# Designing a minibinder for a Streptomyces SsgA family protein

The target is an SsgA family sporulation/cell division regulator from Streptomyces.

Target sequence: MQLLLGPDEAVPVAGRFSYRSDRPYEVEVAFISRGRTVATWLFARELLLAGLHGEAGEGDVRVWPFRRPGEPRRVHIELSTDDSICELSVRASELTPWLEQTAAIVPPGHEGHYLDLDTHLARLLAGKC

Starting binder: SMSYEEFKKRVKELVKEIKKAKTKEEKIEALKKLIEFMKKNGQGYPRIEEDIYFFEKFLKFLQ

The predicted pose of the binder on its target:
Amino acid sequence: MQLLLGPDEAVPVAGRFSYRSDRPYEVEVAFISRGRTVATWLFARELLLAGLHGEAGEGDVRVWPFRRPGEPRRVHIELSTDDSICELSVRASELTPWLEQTAAIVPPGHEGHYLDLDTHLARLLAGKC
Amino acid sequence: SMSYEEFKKRVKELVKEIKKAKTKEEKIEALKKLIEFMKKNGQGYPRIEEDIYFFEKFLKFLQ
């Protein structure tokens, strides 16, 4: 995965994509530096799936396909915070098979069967501040 | 604005309404009330946006 610093500047960055069937709408990306997780982001899986084929955005996240002539296809991810904008680039050849694995676990459109309302109501009542 | 204790009390009442719902339509209505209450009164509370997100997805699944 690459962190984009400008039009012609990129540095490699280690990233770990994670998917859980008990949070079937979300994908987690952990950014790793020097063997440590330095940041984590949660994305809607639907957003990443849509971003394989065209520009898609929701809230602080924007995703789109990218290709330069003669180069492998990539997916760009823009992450916005109050303080900064971070732009990431992932090979489509790596992201697409991984998203297909998540679809084998929880088919898109069937996410609702993996939601546990009672557990979430109990968490809400626990009142963690 | 609403105090934290009052907020928690109203959330408990809304959760009870969800659990008491006898029909799918009653559950949908009770969930809508919870979501609207949290949006109006829950700003600044930890995980409030994550909780709203979950309940909105569950509401969509029921509909």
């Amino acid at each position: 995965m690459q962190l984009l610093l400008g039009p012609d500047e990129a540095v490699p960055v280690a990233g770990r994509f994670s998917y859980r069937s008990d949070r079937p709408y979300e994908v987690e990306v952990a950014f790793i530096s020097r063997g440590r997780t330095v940041a984590t982001w949660l994305f809607a899986r639907e957003l990443l799936l849509a971003g394989l084929h065209g520009e898609a955005g929701e809230g602080d996240v924007r995703v789109w396909p990218f290709r330069r002539p003669g180069e492998p296809r990539r997916v760009h991810i823009e992450l916005s915070t109050d303080d900064s904008i971070c732009e990431l680039s992932v090979r489509a050849s790596e992201l697409t098979p991984w998203l297909e694995q998540t679809a084998a676990i929880v088919p898109p459109g069937h996410e609702g069967h993996y939601l546990d309302l009672d557990t979430h109501l109990a968490r809400l009542l626990a009142g963690k501040c | 604005s609403m105090s934290y204790e009052e907020f928690k009390k109203r959330v408990k009442e809304l959760v009870k309404e969800i659990k008491k719902a006898k029909t799918k339509e009653e559950k949908i209505e009770a969930l809508k009330k919870l979501i609207e209450f949290m949006k109006k009164n829950g700003q600044g509370y930890p995980r409030i946006e994550e909780d709203i997100y979950f309940f909105e997805k569950f509401l969509k699944f029921l509909q």

All structures and outcomes here are computational predictions, not experimental measurements.

## 1. E50K

Replacing the binder's E50, in helix 3, with lysine decreases predicted affinity. The glutamate forms a salt bridge with target R23, so reversing its charge probably turns attraction into repulsion. The mutant cannot be placed reliably, and the starting design remains the incumbent.

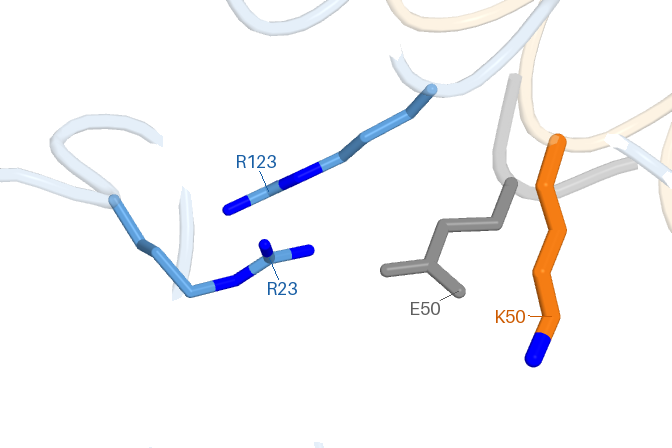
E50K near target R23 and R123, with the old side chain gray, the new one orange and target residues blue. The close-ups each come from a single predicted structure, whose polar contacts are dashed; the text goes by what most predictions agree on, which may be fewer bonds.

## 2. R47K/F54K/F58L

This mutant is predicted to bind far worse. In the incumbent, F54 and F58 both rest against target L115 and L117, while loop residue R47 lies near the like-charged target R123. Putting lysine against those leucines may be costly, but no dependable pose emerges to check this.

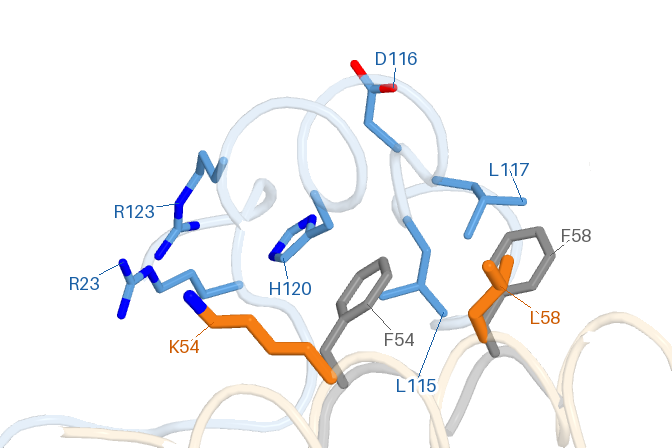
F54K and F58L laid onto the incumbent's pose, near target L115, L117 and H120.

## 3. I18M/P46G/F54H

The modelled interface deteriorates. The changes remove a branched side chain from target L121, a rigid loop proline from target C129 and a nonpolar ring from target L115 and L117. Added flexibility or polarity could be responsible, though the binding mode is uncertain.

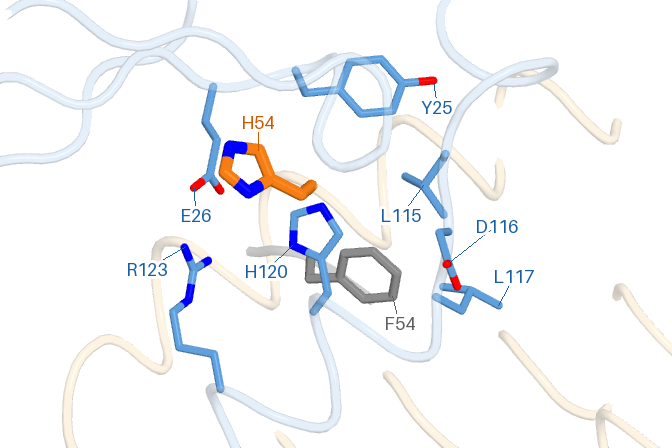
F54H with target L115, L117 and H120.

## 4. E50Y/F54Y/K57D

By the model, this mutant is less likely to bind, and its position is unresolved. E50Y gives up the salt bridge to target R23, F54Y adds a hydroxyl to a largely nonpolar contact, and K57D shortens and reverses the charge of the residue against target Y25.

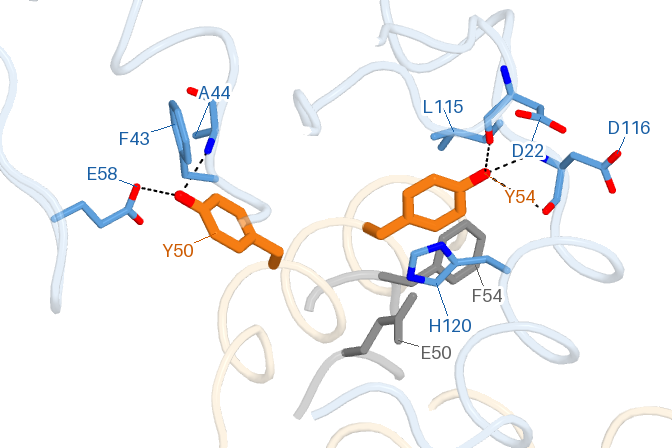
F54Y and E50Y with target D22, E58, L115 and H120.

## 5. K20E/K57Q/F58Y

The predicted effect is negative. Binder K20 has no lasting target contact, whereas K57 lies against target Y25 and F58 against target L115 and L117. With no trustworthy pose, the contacts cannot identify the cause.

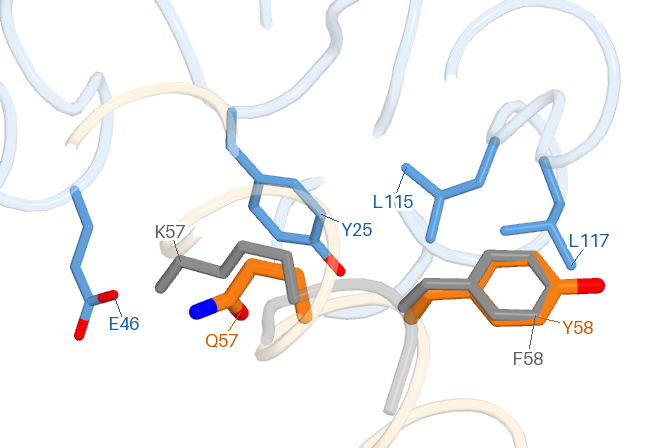
F58Y and K57Q with target Y25, E46, L115 and L117.

## 6. I18Y/Y53K/K57S

Predicted affinity decreases sharply, and the model settles on no clear arrangement. Tyrosine may be too bulky for the place I18 occupies against target L121. The other changes remove a ring that grazes target Y25 and E26, and shorten the lysine resting on Y25.

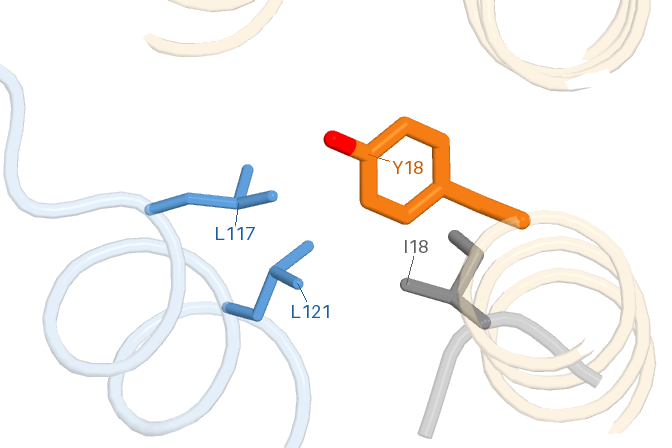
I18Y beside target L117 and L121.

## 7. F58Y

Predicted binding is essentially unchanged, so the incumbent stays. Tyrosine covers target L115 and L117 just as phenylalanine does, apparently with room for its hydroxyl. The loss in mutant 5 therefore probably involves K20E or K57Q.

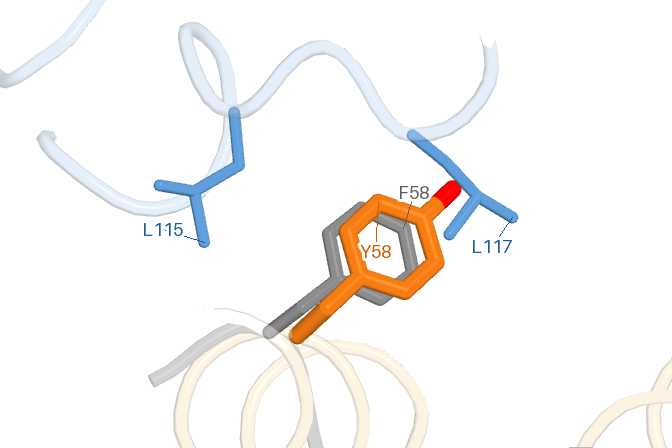
F58Y beside target L115 and L117.

## 8. L34I

The modelled interface improves, and this mutant becomes the incumbent. L34, in helix 2, touches target L124, but isoleucine makes no persistent target contact. Instead, helix 1 gains contacts: V15 with target L124, and K16 and K19 with target L125. Binder Y4 loses its hydrogen bond to the backbone of target G127. The benefit may be indirect, with the β-branched side chain adjusting how the binder's helices pack.

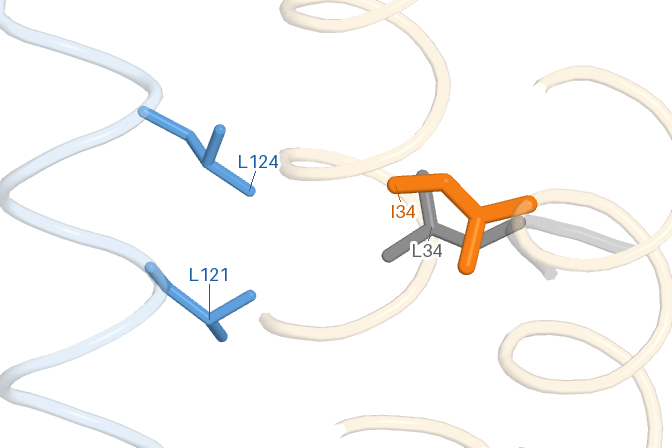
L34I near target L121 and L124.

## 9. D51K/K57L/F61V

This mutant is much less likely to bind, by the model, and has no well-defined pose. D51K replaces an acid that hydrogen-bonds to target H120, a plausible source of trouble. However, K57L also alters the contact with target Y25, and F61V removes the ring covering target G112 and H113.

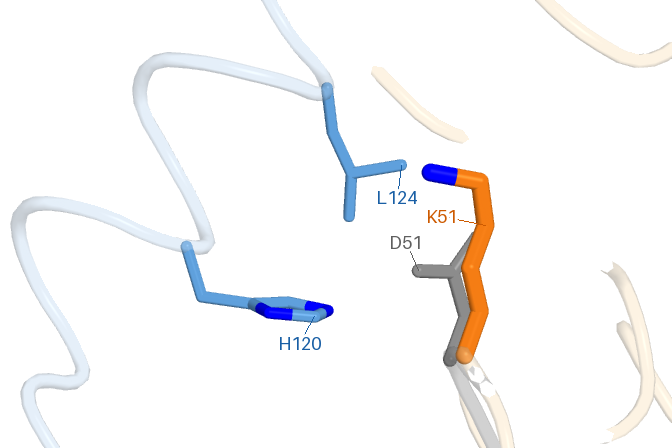
D51K laid onto the incumbent's pose, near target H120 and L124.

## 10. V15S/I18L/K57I

The predicted effect is strongly negative. Binder V15 nestles among target L121, L124 and L125, where a small polar serine is probably a poor substitute. The changes against target L121 (I18L) and Y25 (K57I) may contribute too, since no reliable complex is found.

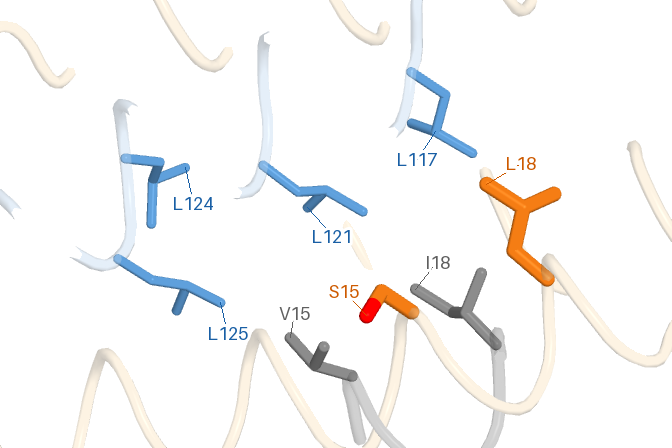
V15S and I18L with target L117, L121, L124 and L125.

## 11. V11A/D51E/F54L

Predicted affinity increases, and all three changes carry forward. The longer E51 keeps the hydrogen bond to target H120 and also reaches L124, a contact that position 11 gives up on becoming alanine. L54 leaves target L115 and L117, lying against Y25 and H120.

The binder shifts, losing the helix 1 contacts gained in mutant 8. Its Y53 now meets target A44 and E58 and hydrogen-bonds to target E46. This new footing may explain the gain, but no single change can be credited.

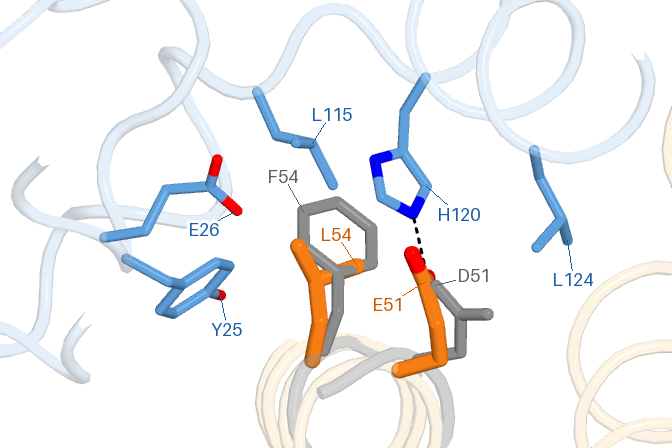
F54L and D51E near target Y25, L115, H120 and L124, with the old binder laid onto the new pose.

## 12. I18L/I34L/R47W

The mutant is predicted to bind worse. L18 adds target L117 to its contacts, L34 returns to target L124, and W47 trades target C129 for L124, G127 and K128. Binder E51 gains a salt bridge with target R123 but loses its hydrogen bond to H120. That loss, or undoing the favorable L34I, may outweigh the added packing.

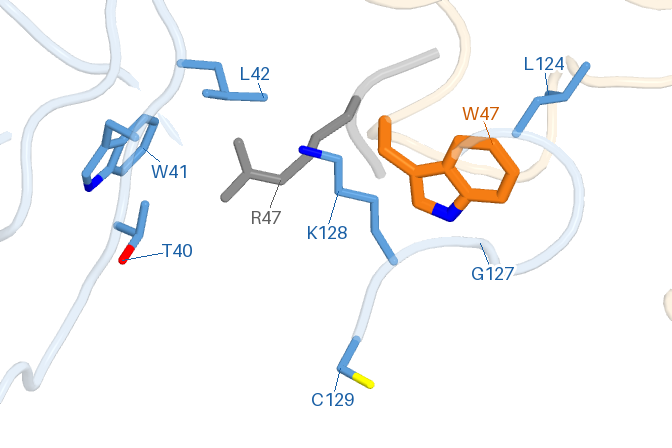
R47W with target L124, G127, K128 and C129.

## 13. M38L

The modelled interface deteriorates severely. In the incumbent, M38 in helix 2 has no consistent target contact, while leucine here touches target L124. The contacts do not explain the result; a branched side chain may fit the binder's own packing less well than flexible methionine.

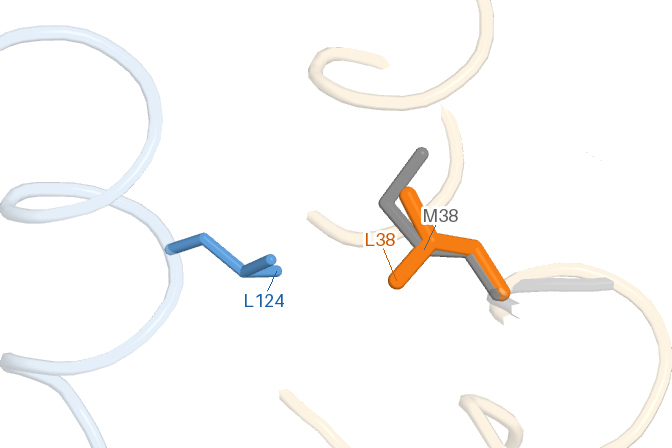
M38L beside target L124, with the old binder laid onto the new pose.

## 14. Y45I/E49N/L54A

This mutant is more likely to bind, by the model, and replaces the incumbent. E49N removes a negative charge near target D60, probably easing repulsion. A54 only brushes target Y25, L115 and H120, and loop residue I45 makes a faint new contact with target L124.

The pose moves again. Binder Y4 hydrogen-bonds to the backbone of target L125 and G127, and F7 meets target L124, while V15, I18 and Y53 lose contacts with target L125, L121 and E58, respectively. Less bulk at position 54 may permit this shift, although the changes are not tested separately.

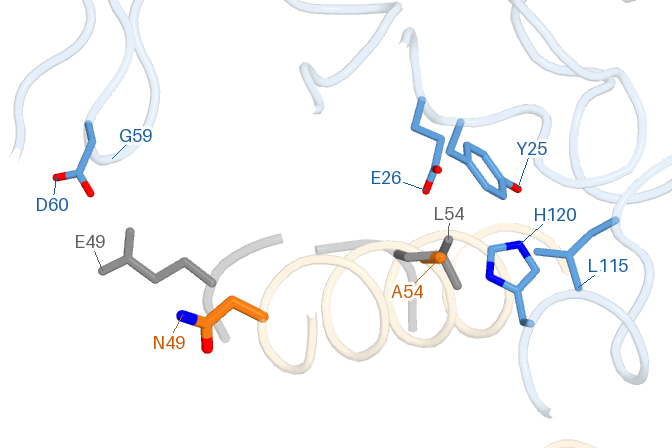
L54A and E49N with target Y25, D60, L115 and H120.

## 15. E50V/E51K/F58D

Predicted affinity decreases steeply, leaving no credible pose. In the incumbent, E51 hydrogen-bonds to target H120 and forms a salt bridge with R123, which would likely repel a lysine. F58D puts a charge where a ring covers target G112, L115 and L117, and E50V alters the contact with target L42.

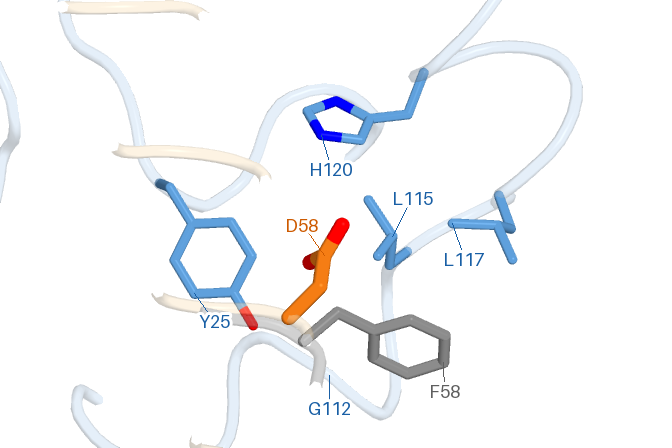
F58D with target G112, L115 and L117.

## 16. A54F/K57L/F58Y

The mutant is predicted to bind much worse. F54 engages target R23, L115, L117 and H120, and Y58 keeps both leucine contacts. L57 still touches target Y25 but cannot retain lysine's salt bridge to target E46. Binder Y53 also loses target A44 and E46, and R47 loses target L42. These losses appear to outweigh new polar contacts from E50 and E51 to target R23.

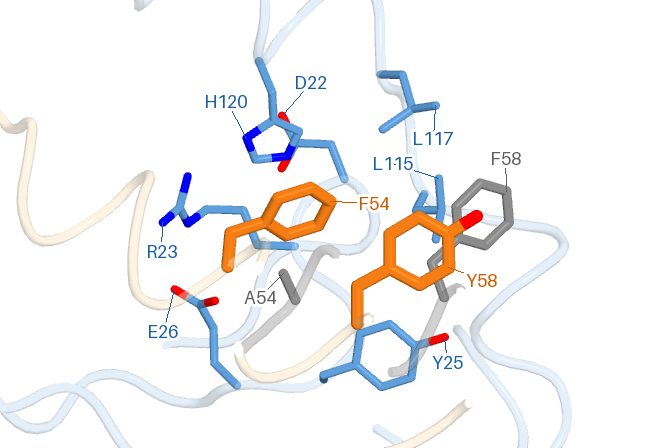
A54F and F58Y with target R23, Y25, L115, L117 and H120.

## 17. I48V/F58A/F61H

The predicted effect is large and negative. V48 makes firmer contact with target L124, but A58 barely reaches target Y25 and L115, leaving the G112/L115/L117 patch largely uncovered. H61 retains target G112 and loses H113. Reduced packing at this end of helix 3 is the likeliest explanation.

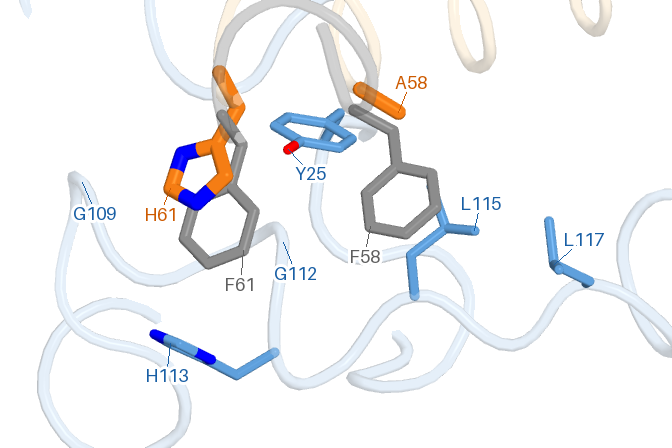
F61H and F58A with target G112, H113, L115 and L117.

## What the predictions favor

The best design is mutant 14, carrying V11A/L34I/Y45I/E49N/D51E/F54A relative to the start. It is predicted to bind far better, with a confidently modelled interface.

Final binder: SMSYEEFKKRAKELVKEIKKAKTKEEKIEALKKIIEFMKKNGQGIPRINEEIYAFEKFLKFLQ

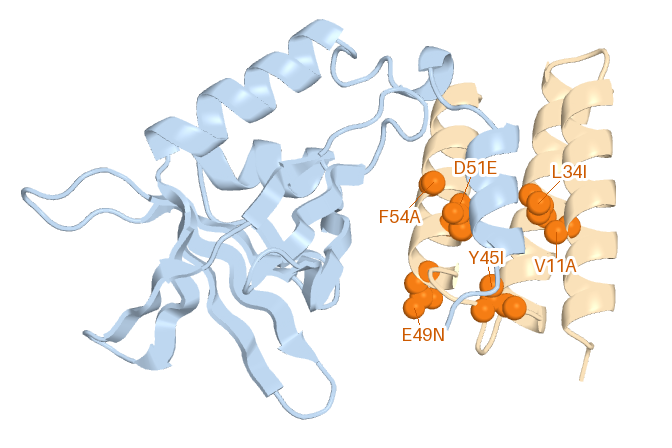
The final complex, with the target pale blue, the binder pale orange and side chains that differ from the start shown as orange spheres.

The predictions favor nonpolar coverage of the target's C-terminal leucines. Binder F7 and M38 cover L124, V15 covers L121, and I18 and F55 cover L117. Aromatic rings suit binder positions 58 and 61, against target G112, H113, L115 and L117.

Polar contacts frame this surface. The model favors an acid at binder position 51 for target H120 and R123, with Y53 and K57 facing target E46. Binder Y4 and R47 hydrogen-bond to target backbone, and K19 pairs with target D118.

Isoleucine at 34 and methionine at 38 each outperform leucine in single changes, and lysine at 50 is disfavored. Evidence from combined changes is less direct, but suggests keeping position 54 small and 49 neutral. It also argues against lysine at 51, serine at 15, a small or charged residue at 58, and replacing K57.